# Redesigning a minibinder for a phage tail assembly chaperone

The target was phage tail assembly chaperone protein, E, or 41 or 14, from Moraxella cuniculi DSM 21768.

Target sequence: MSKFTRDTLLKAIAKPAKPKQVTVGDQSFYIRKISVKEQSELAKLNDGKDADVFQGVANLALVGLSDEDGNQLLTTDDLDAVLQMPVEMLFGLADQINHFNGFNKTVETAEKN

Starting binder: MDEMERRFREAERAVRDDPELRRNFRKFRREMIEMFDRIMRSAGGGDDDEASERIMKLFKSGMPWFAQFVRQRRAARRARR

This is the structural model for those sequences.
């Protein structure tokens, strides 16, 4: 049994989480857990002068879409393609990513208010 | 349509004291309305009920995302003080 030391903790938290398969409309996607570092980068993008809600949702999808192995599927070069998705699909996909990452409580609370 | 206008007015009022958030809201509203218009045009008058349902679904999805964006932006600004 490994001891809970600095080194064993860092190894455990570096292990990629298993992705989840979801369906939005007629399309199937894999989504992934988003790291604290990735969340920080998303927050920086959302604080930009030209940031808006749609770009923010699209950026979440860029980071949260996964291959079968949990690796990030898209890069920032793919932003325009993501923004061309039917917006219902994009919002639905982003909701699934939020739900998988445990962020959905914040969105639900704001809606209820 | 009256409900959507009321909700947009409430959201605009919530950000009226912040010029950047006001600009962000106007952009968000403009883009939402533009998408509503595209949905109505693609329906061609034959599927008005379906187009209205899609528009309402889009509206109900978008408004919480705007609210979250505002909260995150305000939190980031408080952190910079």
């Amino acid at each position: 049994m490994s001891k809970f030391t600095r080194d064993t903790l860092l190894k455990a938290i570096a292990k990629p989480a298993k992705p989840k398969q979801v369906t939005v409309g007629d399309q199937s996607f894999y989504i992934r857990k988003i790291s604290v570092k990735e969340q920080s980068e998303l927050a920086k993008l959302n604080d930009g002068k030209d940031a808006d809600v749609f770009q923010g949702v699209a950026n979440l999808a860029l980071v949260g879409l996964s291959d079968e192995d949990g690796n990030q599927l898209l890069t920032t070069d793919d932003l325009d393609a993501v923004l061309q998705m039917p917006v219902e699909m994009l919002f639905g996909l982003a909701d699934q990513i939020n739900h998988f990452n445990g962020f959905n409580k914040t969105v639900e609370t704001a809606e209820k208010n | 349509m009256d409900e959507m206008e009321r909700r947009f007015r409430e959201a605009e009022r919530a950000v009226r004291d912040d010029p950047e958030l006001r600009r962000n809201f106007r952009k968000f509203r403009r883009e939402m309305i533009e998408m509503f218009d595209r949905i109505m045009r693609s329906a061609g008058g034959g599927d008005d009920d379906e187009a209205s349902e899609r528009i309402m679904k889009l509206f109900k999805s978008g408004m919480p995302w705007f609210a979250q964006f505002v909260r995150q932006r305000r939190a980031a600004r408080r952190a910079r003080r």

All structures and outcomes here came from computed predictions, not from measurements.

## R54Q, Q72E and R73S

R54Q, Q72E and R73S: predicted binding deteriorated sharply versus the reference, the best design so far (here, the starting binder). Binder R54 and R73 had formed salt bridges with target E88 and D47, respectively, while Q72 had grazed target N46. The candidate could not be placed reliably. Removing positive charges and adding a negative one probably suited this acidic surface poorly.

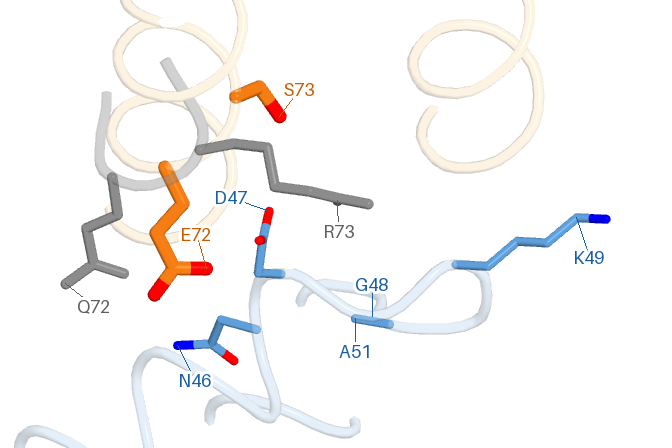
R73S and Q72E laid onto the earlier pose, with old side chains gray, new ones orange, and target residues including N46, D47 and G48 blue. Dashes in these pictures mark polar contacts in a single prediction; the description keeps to bonds found in a majority of the models.

## A76R

There was reason to expect that A76R made binding neither stronger nor weaker. Alanine had rested against target D47; arginine added a salt bridge to it and reached target A43. The extra contacts brought no clear benefit, so the reference stayed.

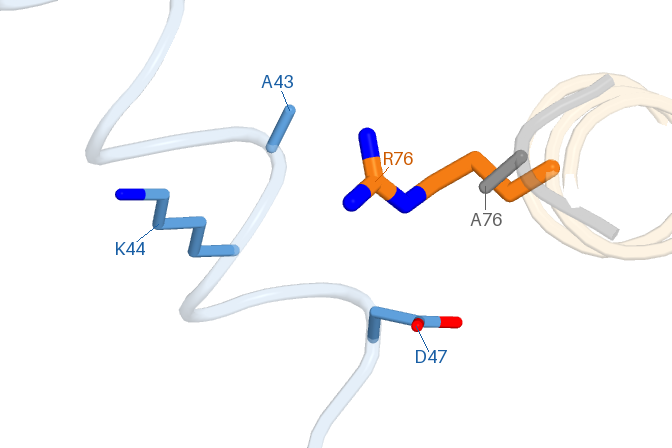
A76R beside target A43, K44 and D47.

## R73Y

With R73Y in place, the modelled binder appeared to fall far short of the reference. Arginine had paired with target D47 and hydrogen-bonded to the backbone of target N46 and G48. Tyrosine left no dependable pose, suggesting that a rigid, neutral ring could not take over those interactions.

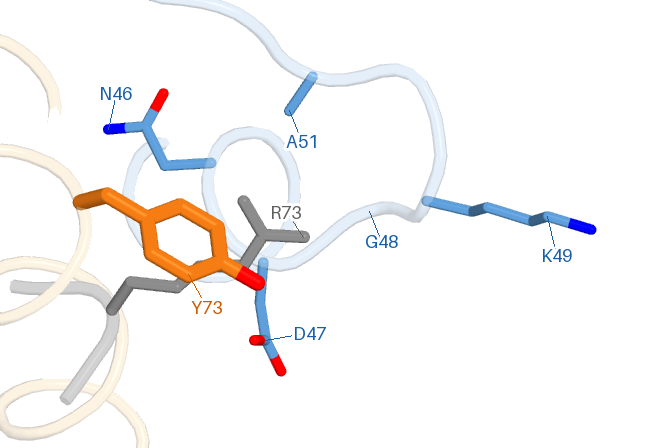
R73Y laid onto the earlier pose near target N46, D47 and G48.

## R23M, K27S and E31L

If the binder took on R23M, K27S and E31L, its engagement was predicted to be severely impaired. Binder K27 had formed a salt bridge with target D52, E31 had leaned on target F54, and R23 had lacked a regular partner. The new placement was uncertain. Losing the bridge may have mattered, but that change was not tested alone.

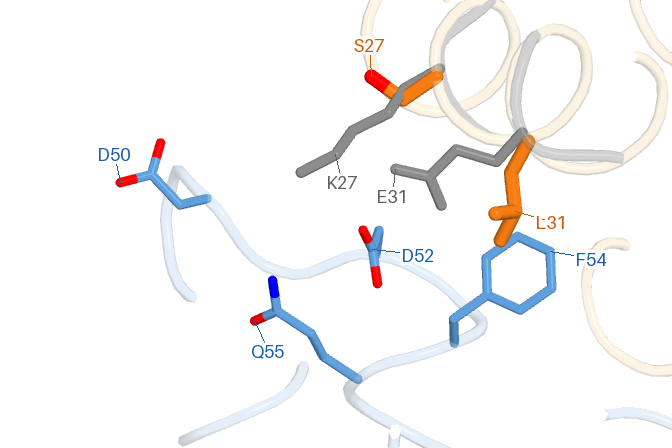
E31L and K27S laid onto the earlier pose near target D52 and F54.

## G62M

G62M: predicted binding improved over the reference. Glycine, on the binder's third helix, had only brushed target F91, whereas methionine lay against target F54, V87 and F91. Binder L58 and S61 gave up their packing against F91, and L58 met target E88. The flexible, nonpolar side chain probably filled vacant space over a hydrophobic patch. This candidate became the reference.

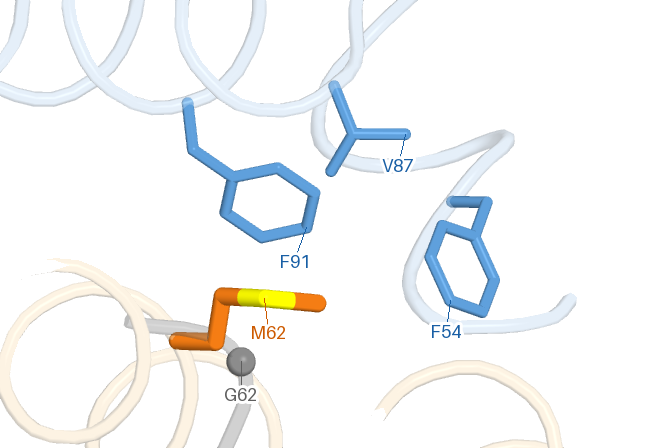
G62M among target F54, V87 and F91.

## R7E, F28Y and A76T

There was reason to expect that R7E, F28Y and A76T made binding much weaker. Binder F28 had sat against target V53 and F54, A76 had skimmed target D47, and R7, on the first helix, had made no lasting contact. No reliable pose emerged, and the old contacts did not reveal which replacement was responsible.

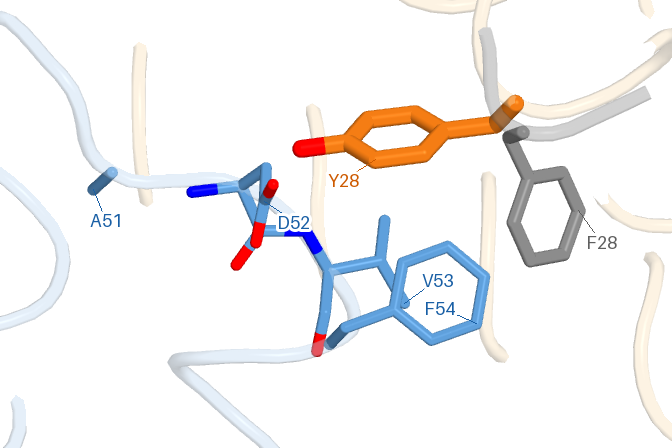
F28Y laid onto the earlier pose near target V53 and F54.

## S61H, M62W and Q72H

With S61H, M62W and Q72H in place, the binder was predicted to underperform the reference badly. Binder S61 had hydrogen-bonded to target D95, M62 had covered the hydrophobic patch, and Q72 had lightly met target N46. Bulky rings at neighbouring positions 61 and 62 may have crowded the interface, though there was no trustworthy pose to confirm it.

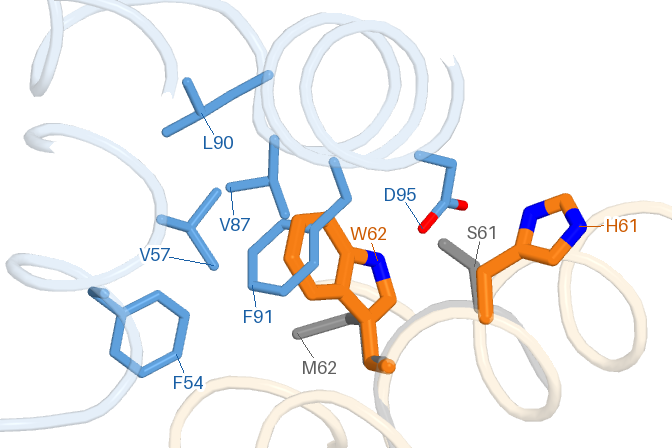
M62W and S61H laid onto the earlier pose near target F54, V87, F91 and D95.

## E31R and W65F

If the binder took on E31R and W65F, its engagement was expected to be enhanced. Binder position 31 still lay against target F54, but now put a positive charge near target D52. Phenylalanine at 65 gave up tryptophan's hydrogen bond to target D95 and its contact with target L60, yet nestled among target V57, F91, A94, D95 and N98. Binder Q68 also gained a hydrogen bond to N98.

Either the charge reversal or the smaller ring could have helped, and both were carried forward.

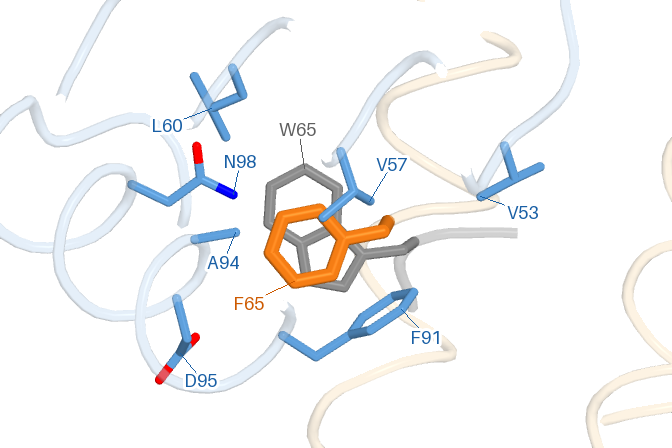
W65F among target V57, F91, A94, D95 and N98.

## R71F and R80N

R71F and R80N: computed binding deteriorated versus the reference. Binder position 71 touched target T106 with either side chain, but asparagine at 80 hardly reached target D47, where arginine had made a salt bridge. That loss was a plausible cause, although R71F may have contributed.

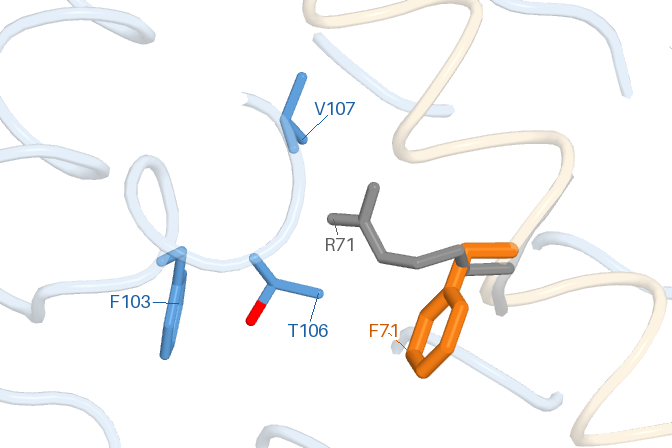
R71F beside target F103, T106 and V107.

## R31M

There was reason to expect that R31M made binding weaker. Methionine kept the contact with target F54, while binder R54 and R73 lost packing against target E88 and D47, respectively. Arginine's advantage therefore probably lay in its charge, close to target D52.

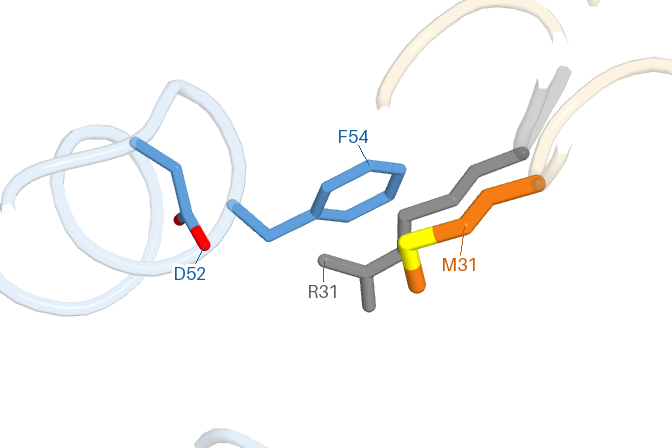
R31M beside target D52 and F54.

## Q72D

With Q72D in place, the modelled binder appeared to match the reference. Like glutamine, aspartate touched target A43 and hydrogen-bonded to target N46, which may explain the tie, although binder Q68 lost its bond to target N98. The reference kept Q72.

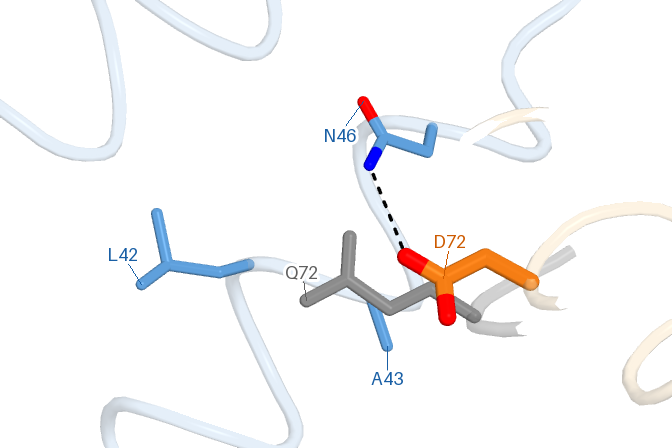
Q72D beside target L42, A43 and N46.

## F28H, L58F and F66H

If the binder took on F28H, L58F and F66H, its engagement was predicted to suffer greatly. Binder F28 and F66 had both pressed on target V53, F28 also on target F54, and L58 on target E88. The candidate found no convincing placement. Polar histidines may have covered the hydrophobic residues poorly, or the ring at 58 may not have fitted.

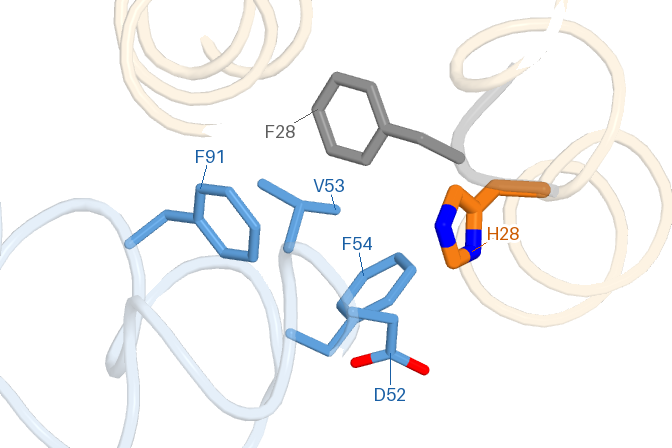
F28H near target V53, F54 and F91.

## M35F

M35F: predicted binding improved over the reference. On the binder's second helix, phenylalanine kept methionine's partners, target F54 and V87, and binder L58 gained contact with V87 too. A broader, stiffer side chain probably fitted this nonpolar surface more snugly. The replacement joined the reference.

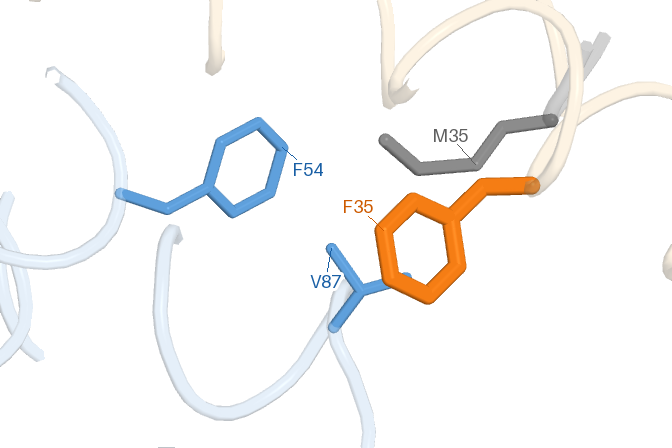
M35F beside target F54 and V87.

## R13A, F35Q and F66V

There was reason to expect that R13A, F35Q and F66V made binding far weaker. Glutamine at 35 retained target V87 but lost target F54. Valine at 66 still met target V53, and position 13 had no stable contact before or after. Losing hydrophobic cover over F54 was the most visible explanation, though it was not isolated.

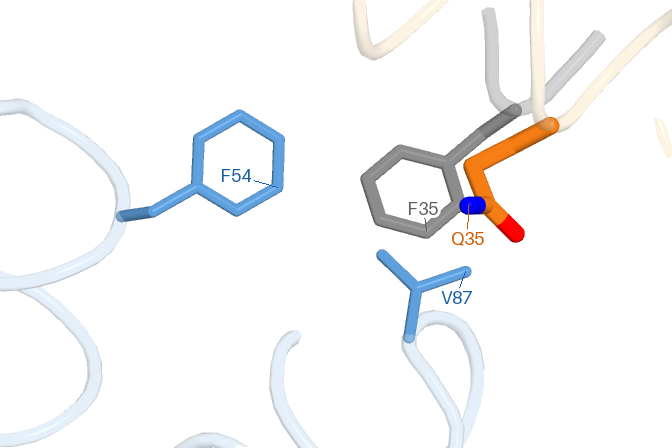
F35Q near target F54 and V87.

## F28Y, P64R and A76R

With F28Y, P64R and A76R in place, the binder was predicted to outbind the reference. Tyrosine at 28 preserved the contacts with target V53 and F54. Arginine at 64 formed a salt bridge with target D95, where proline had lacked a steady partner, and arginine at 76 bridged to target D47 while lying along target A43 and K44. Binder S61 also regained its hydrogen bond to D95.

All three were carried forward. Better charge matching probably helped, but A76R alone had been neutral earlier, and no single replacement could claim the gain. F28Y had also appeared in a much poorer candidate, a reminder that a losing combination need not condemn each member.

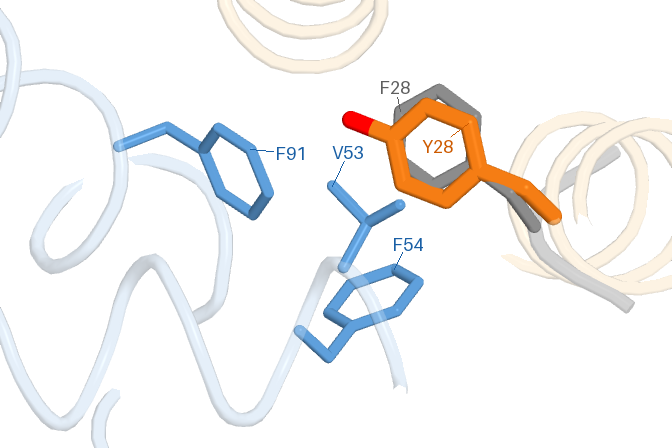
F28Y near target V53, F54 and F91.

## R54F, S61Y and R64Y

If the binder took on R54F, S61Y and R64Y, its engagement was expected to be heavily impaired. The rings at 54 and 61 still touched target E88 and D95, respectively, while tyrosine at 64 only skirted target N98 and N104. The salt bridges from both arginines disappeared, as did serine's hydrogen bond. Aromatic bulk seemed a poor substitute for polar partners at these acidic residues.

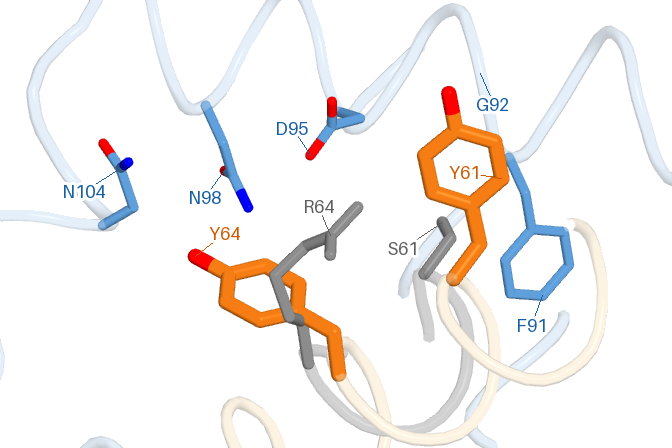
R64Y and S61Y near target D95, N98 and N104.

## F65Q, F69P and R73D

F65Q, F69P and R73D: predicted binding deteriorated steeply versus the reference. Binder F65 had occupied the surface around target V57 and F91, F69 had covered target N46, A51 and V53, and R73 had by then only grazed the region of target D47. No credible pose remained. Lost aromatic packing, a proline within a helix and charge repulsion could each have contributed.

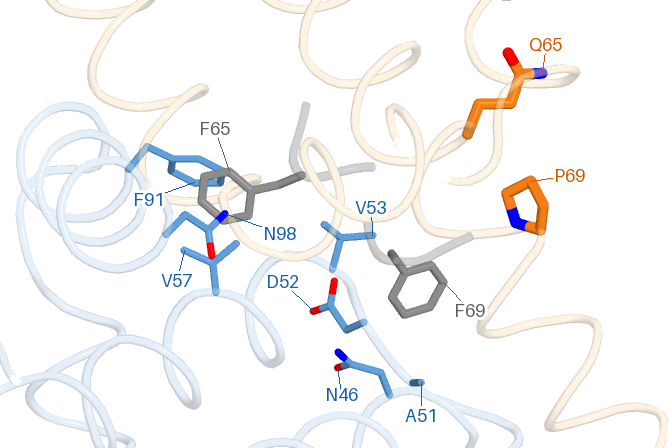
F65Q and F69P laid onto the earlier pose near target V53, V57 and F91.

## The final design and what the predictions favored

The best design combined F28Y, E31R, M35F, G62M, P64R, W65F and A76R, and was predicted to bind far better than the starting binder.

Final binder: MDEMERRFREAERAVRDDPELRRNFRKYRRRMIEFFDRIMRSAGGGDDDEASERIMKLFKSMMRFFAQFVRQRRARRRARR

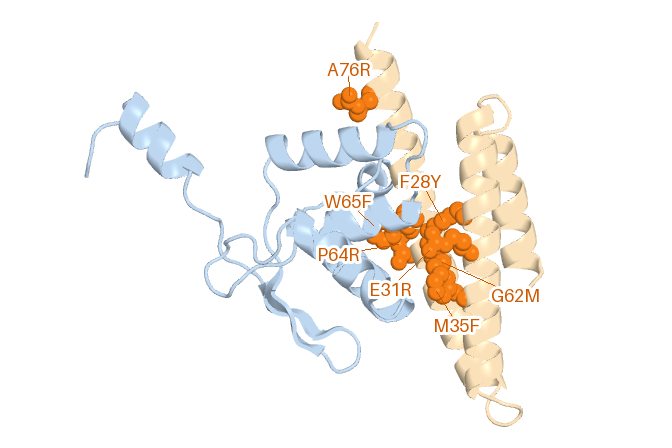
The final complex, with the target pale blue, the binder pale orange and side chains that differ from the start as orange spheres.

The predictions favored a hydrophobic core built from the binder's second and third helices. Aromatic rings at 28, 35, 65 and 69, with methionine at 62 and leucine at 58, covered target V53, F54, V57, V87 and F91. G62M and M35F gave the clearest evidence, since each helped alone.

Around that core, they favored positive charge facing the target's acids: binder R31 paired with target D52, R54 with E88, R64 with D95, and R76, R77 and R80 with D47. Polar side chains at binder 61, 68 and 72 supplied hydrogen bonds. Arginine at 73 was worth keeping, given the cost of R73Y in the starting binder, although an added salt bridge did not guarantee a gain.

The predictions argued against replacing these edge arginines with neutral or acidic residues. With less certainty, because the replacements came in groups, they also disfavored swapping core phenylalanines for histidine or glutamine, putting bulky rings at 61 and 62, and placing proline at 69.